Q: How does a small protein grip a site that combines an exposed strand edge, whose backbone needs hydrogen-bond partners, with a greasy patch bordered by charges? The target is a UspA domain-containing protein from Carboxydothermus, and the design is a 74-residue minibinder.

Target sequence: MFKKILVGIDGSAKGDKALEMAIGLAKESGAEIHLVHVIPWPNLPNVFPPGAIAYVPESVIQDLTNELKAKAEKTLKERLLKVEEAGVSGKIKVLEGEPASAIVNYAQEEGVELIVVGNRGISGVKELLLGSVSHKVSQLARCPVLIVK

Starting binder: MTKEEVRKEYVKRIIRVAEKQIREELKKEGKEKEIELLTLYKEGFKGNKHIEAKIKKNGKVLGEYDIFVKDIIN

This is the structural model for those sequences.
């Protein structure tokens, strides 16, 4: 049924219900799992004061970008171990850009047949913001989308 | 199979896996195995449809899922 399943990993250290669900589905169908994390644009405003980005040396921007990528890869590798321990084939991918578009474009390019994402958040406004990424994915995707809350 | 039938099969399999995982968690904890599955078809904005599924025990939500399935055969 599903041969390629994408799981969106948000970088949280908390348990990942979406990943557990994807592992269960992959075991049943023999699918491989693509563990994906997106480094969103613009990642620079979160580190620097508004309006200061134009004055930051390019080497500092590149060092920060490399650091974010390395952290993302570590997060994905930790989760890849869980996938492999469950007897499921997996791979990792770090994407950059707008999260929903990046996920959907990757899924289309790789022939992903199911996108699984979490809907985690802190109660209130942040929960709605996290829902907006998963909502956009559900609107843009050409394959089924499962949101695990 | 029609597009509708393929969509229903995908939803059924997703719900089956979710239920199995929750029952296995309850079994490890030595808790009551009776659960309630609630599914609801909803129309989204501009006619997009999805399914909301909840798995409950004694009024407590143990799992909650939104399943978006579009026509996957053209």

A: The binder's third strand pairs with the target strand running from V145 to K149, while its first helix lies across target M21, G24 and L25. All structures and binding effects here are computed predictions, not laboratory measurements. Each mutant is compared with the reference, the best design so far, which is initially the starting binder.

Q: What does I67->E do in the binder's third strand?

A: It is predicted to be strongly deleterious. I67 only grazes target V145 and L146, yet with glutamate the binder has no reliable placement. A charge may be poorly tolerated beside these nonpolar residues, or within the binder's own fold.

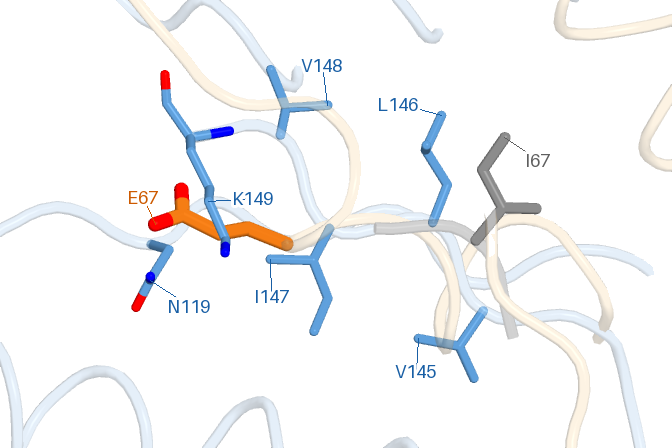
I67->E is overlaid on the reference pose near target V145 and L146, with the old side chain gray, the new one orange and target residues blue. Dashes in these pictures mark polar contacts in a single prediction; only those that persist from model to model count as bonds in the text.

Q: What about R13->D with Q21->H, both in the first helix?

A: Computed binding goes down. Binder R13 rests against target M1, and Q21 hydrogen-bonds to the backbone of target E20, whereas their replacements hardly reach those partners. Binder Y10 and I14 also lose contact with target M1 and L25, respectively. A new salt bridge from binder K20 to target E28 apparently cannot compensate, though neither mutation can be blamed individually.

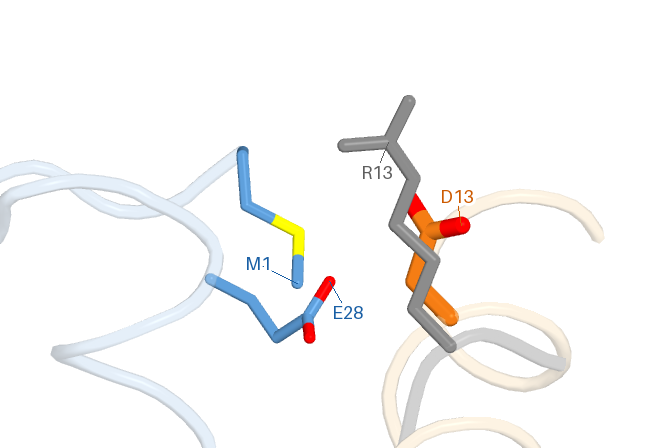
R13->D is shown with target M1 and E28.

Q: And Y10->V in that helix, together with E64->I in the third strand?

A: This mutant is predicted to bind far worse. In the reference, Y10 lies against target M1, F2 and P144, and E64 pairs backbone to backbone with target K149. The mutant has no dependable bound arrangement. Both new side chains branch close to the backbone and have less reach, but their effects cannot be separated.

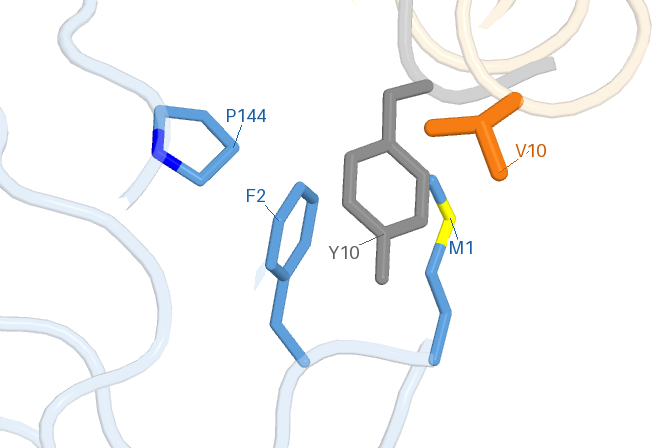
Y10->V is overlaid on the reference pose beside target M1, F2 and P144.

Q: How does Y65->I fare in the third strand?

A: Computed binding drops sharply. Y65 covers target L146 and V148, and with isoleucine no convincing complex emerges. Being hydrophobic seems insufficient here, perhaps because it takes a broad ring to span those side chains.

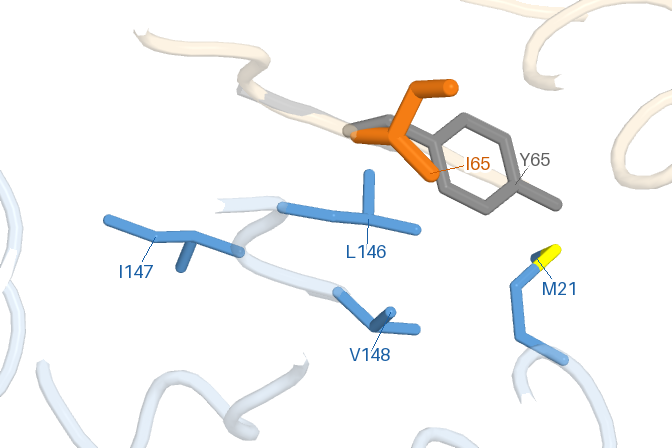
Y65->I appears with target M21, L146 and V148.

Q: What happens with Y65->K?

A: That is also predicted to be highly deleterious. The ring that meets target L146 and V148 is gone, and the binder's position becomes uncertain. Lysine is long and charged, isoleucine compact and nonpolar, so their shared lack of a flat aromatic face is a plausible cause.

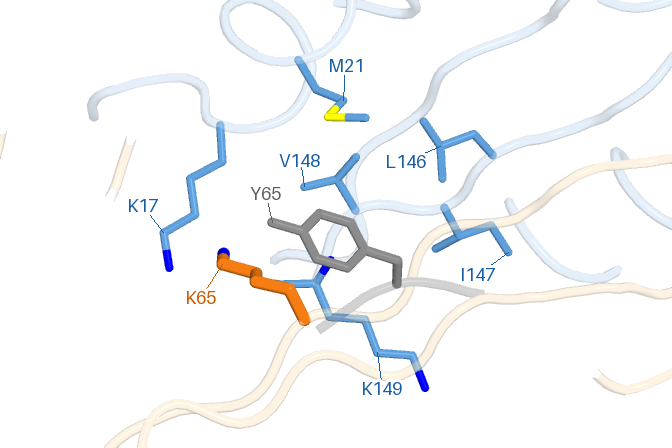
Y65->K is superimposed on the reference pose near target M21, L146 and V148.

Q: What about V69->L, in the loop just after that strand?

A: It is predicted to be beneficial, and this mutant becomes the reference. Leucine actually touches target P144 less than valine does, but binder D66, F68 and K70 gain contact with target K149, V145 and C143, respectively. K70 also gives up a hydrogen bond to the backbone of target Q139. Leucine may let the neighboring residues settle more closely against the target.

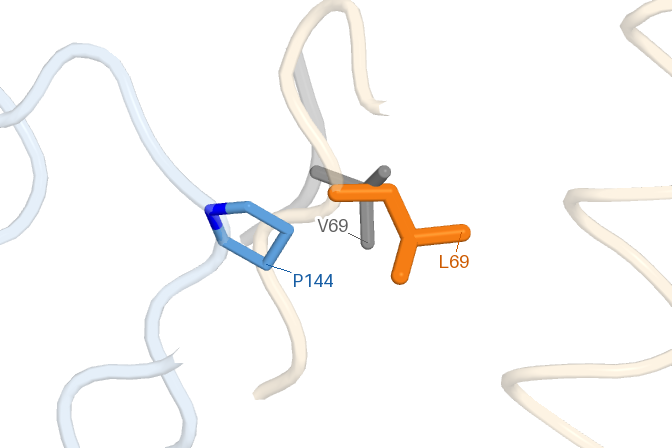
V69->L is shown beside target P144.

Q: Suppose E64->W in the strand is combined with L69->I in the loop?

A: Predicted binding is much worse. Reference E64 meets target K149 through both backbone pairing and a salt bridge, while L69 brushes target P144. The mutant cannot be placed with confidence. Tryptophan removes the charge and isoleucine restores valine-like branching, and either could contribute.

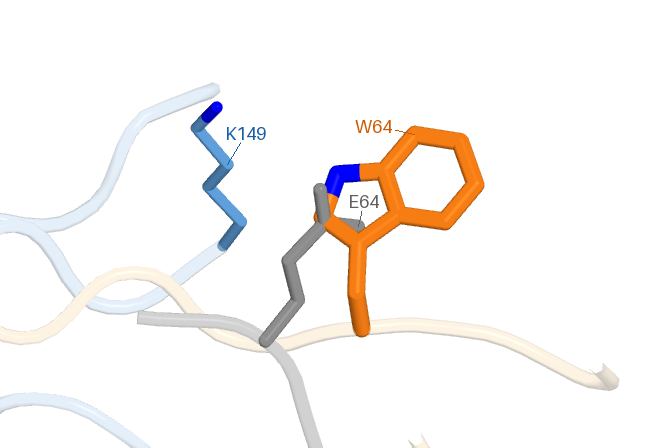
E64->W is overlaid on the reference pose next to target K149.

Q: And E64->Y with F68->Q, both in the third strand?

A: The pair is predicted to be strongly deleterious. It removes the acid facing target K149 and the ring lying against target S138, V145 and I147, leaving no trustworthy pose. Polar glutamine is probably a poor substitute on that largely nonpolar surface, although this mutant does not isolate it.

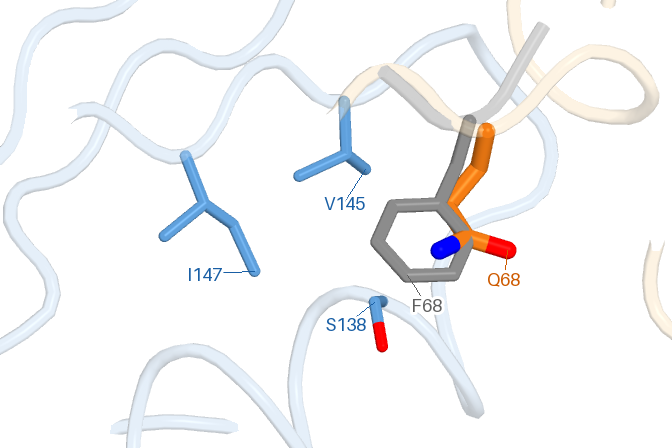
F68->Q is superimposed on the reference pose with target S138, V145 and I147.

Q: What does Y10->Q do alone in the first helix?

A: It is predicted to be neutral, so the reference keeps tyrosine. Glutamine maintains the contacts with target M1 and F2. Elsewhere, binder I14 gains contact with target F2, and binder F68 loses its side-chain contact with target V145. An aromatic ring therefore seems dispensable at position 10.

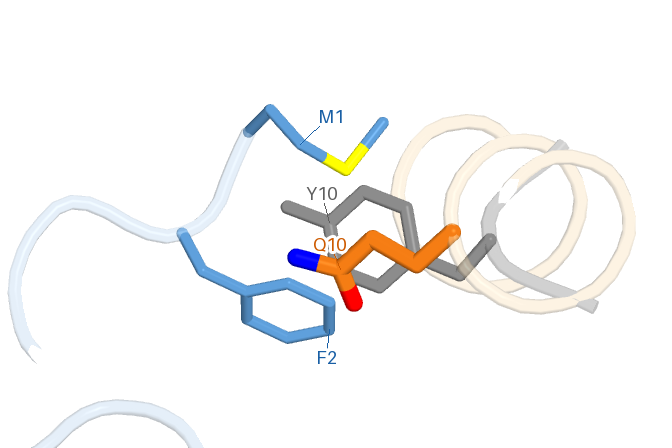
Y10->Q appears beside target M1 and F2.

Q: How about I67->V in the third strand?

A: Computed binding falls steeply. Both side chains only skim target V145 and L146. Binder F68 loses its packing against target V145, but that also happens with the neutral Y10->Q, so the contacts do not explain the drop. Taken with I67->E, it suggests that isoleucine may support the binder's own structure.

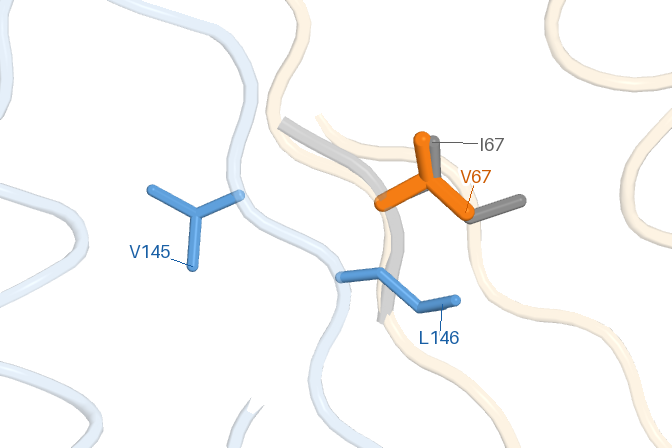
I67->V is shown with target V145 and L146.

Q: What comes of E32->D, in a binder loop?

A: The mutant is predicted to bind better and becomes the reference, carrying L69 with it. Neither glutamate nor aspartate makes a lasting contact with the target, so the interface offers no explanation. The shorter acid might suit the loop's shape.

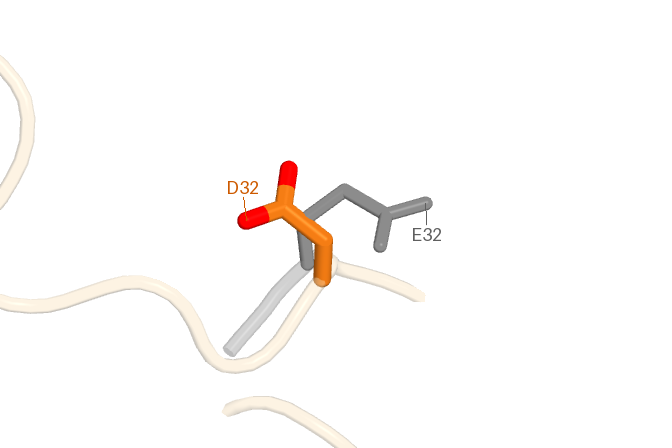
E32->D is shown with no target residue close enough to draw.

Q: And Q21->S, in the first helix?

A: Computed binding goes down a long way. Binder Q21 hydrogen-bonds to the backbone of target E20 and leans on target E20 and M21, whereas serine scarcely reaches E20. Histidine also lacks that bond in the earlier double mutant, which suggests that glutamine's length and amide geometry both matter.

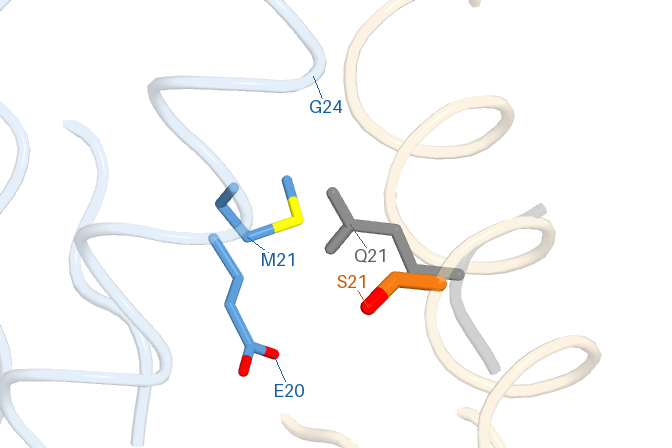
Q21->S appears with target E20, M21 and G24.

Q: What is the effect of L37->V in the binder's first strand?

A: Predicted binding is essentially unchanged, and the mutation is not carried forward. Neither residue engages the target consistently, and valine generally suits strands, which may be why it is tolerated.

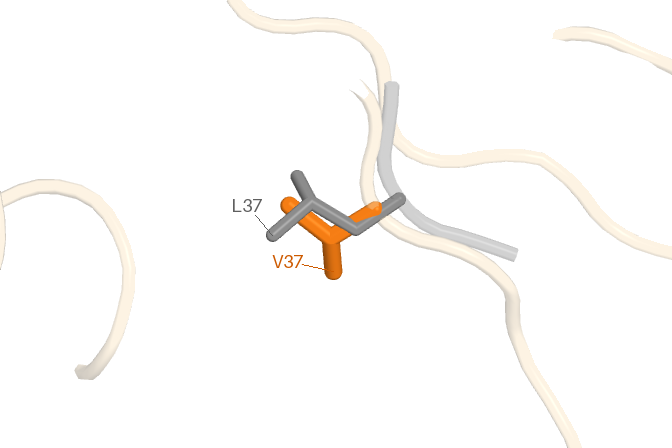
L37->V is shown without target residues, as none lies close enough.

Q: What about I14->V in the first helix?

A: It is predicted to be severely deleterious. I14 sits against target L25 and L146, and with valine the complex is no longer well defined. The missing methyl group may be needed to fill that hydrophobic patch, and valine is also less favorable in a helix.

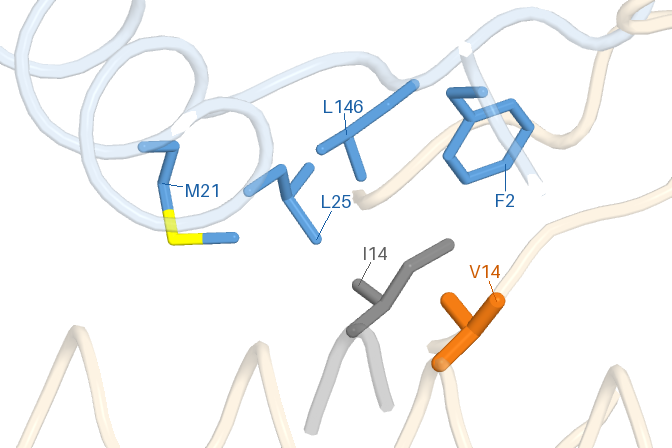
I14->V is overlaid on the reference pose among target F2, M21, L25 and L146.

Q: How does F68->R fare in the third strand?

A: The mutant is predicted to bind far worse. F68 contacts target S138, V145 and I147 while its backbone pairs with V145, and arginine yields no credible placement. As the earlier glutamine mutant hints, this surface seems to favor a nonpolar side chain.

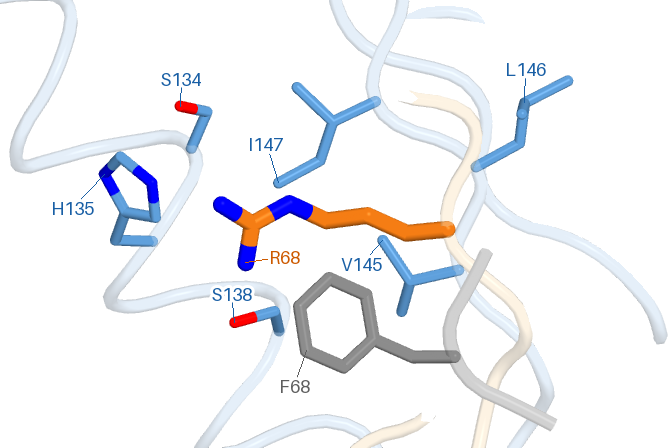
F68->R is superimposed on the reference pose near target H135, S138, V145 and I147.

Q: What happens with I15->L in the first helix plus I51->Y in the second strand?

A: Computed binding goes up, and both mutations join the reference. Neither position has a persistent target contact before or after. Binder I14 gains contact with target F2, while binder R16 loses its salt bridge to target E28 and binder Q21 stops leaning on target E20 and M21. Repacking within the binder may shift the helix, but the contacts do not clearly explain the gain, and neither mutation can take sole credit.

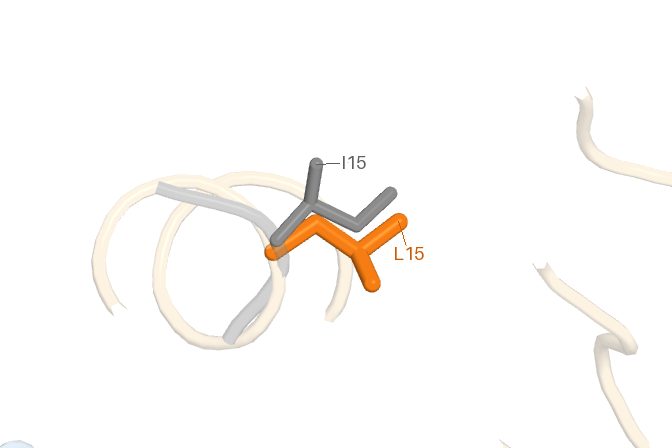
I15->L is shown with no target residue near enough to include.

Q: And A18->L, in the first helix?

A: Predicted binding becomes much worse. Leucine touches target M21 just as alanine does, but binder V17 loses that partner while binder Q21 gains it. Farther away, binder F45 loses contact with target H135. The extra bulk probably disturbs how the helix sits.

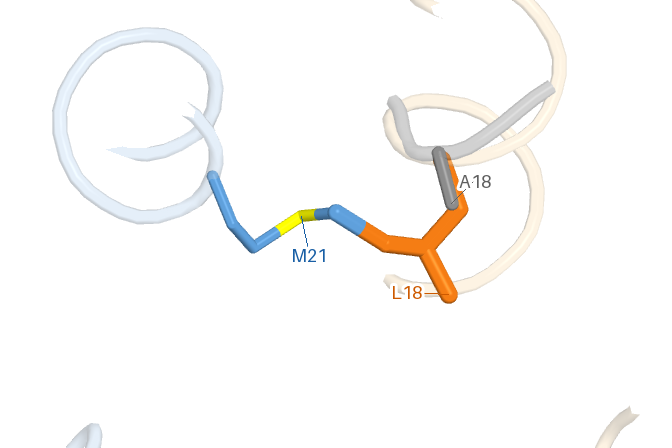
A18->L appears next to target M21.

Q: What does D66->N do in the third strand?

A: It is predicted to be neutral, so aspartate stays. Asparagine preserves the backbone pairing and packing with target I147 but loses the salt bridge and contact with target K149. Binder Q21 and Y65 gain contact with target M21, binder K70 bonds to the backbone of target A141, and binder F45 leaves target H135. The salt bridge seems either dispensable or offset by those gains.

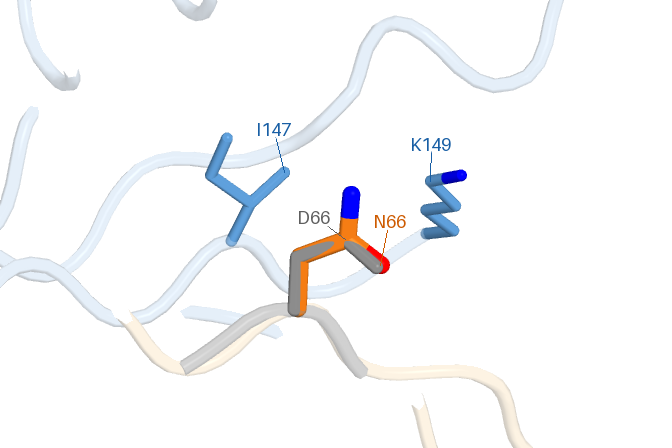
D66->N is shown with target I147 and K149.

Q: Which design is best overall?

A: It is the one carrying I15->L, E32->D, I51->Y and V69->L. It is predicted to bind far better than the starting binder, with a confidently modelled interface.

Final binder: MTKEEVRKEYVKRILRVAEKQIREELKKEGKDKEIELLTLYKEGFKGNKHYEAKIKKNGKVLGEYDIFLKDIIN

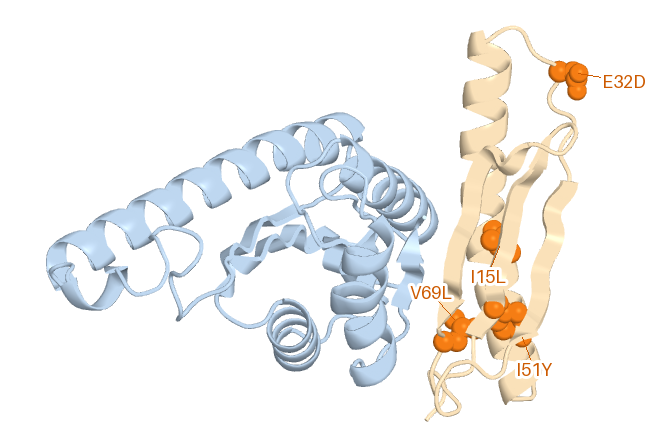
The whole final complex shows the target in pale blue and the binder in pale orange, with side chains that differ from the start as orange spheres.

Q: What does this target want from a binder?

A: The predictions favor a paired strand beside a closely fitted helix. Binder E64, D66 and F68 make backbone hydrogen bonds with target K149, I147 and V145, respectively. Aromatic side chains are favored at binder 65, over target L146 and V148, and at 68, against target S138, V145 and I147. Isoleucine is favored at 67 despite its light contact. Position 66 accepts an acid or an amide, while the need for glutamate at 64 is unresolved because it changes only in double mutants.

On the helix, the predictions favor isoleucine at 14 against target F2, L25 and L146, a small residue at 18 against target M21, and glutamine at 21 reaching the backbone of target E20. Binder V17 adds nonpolar contact, and position 10 accepts tyrosine or glutamine.

The computed gains come from positions with little or no direct target contact, so these are worth varying. The predictions argue against shortening binder 14, 21 or 67, crowding 18, removing the ring at 65, or placing a charge at 65, 67 or 68.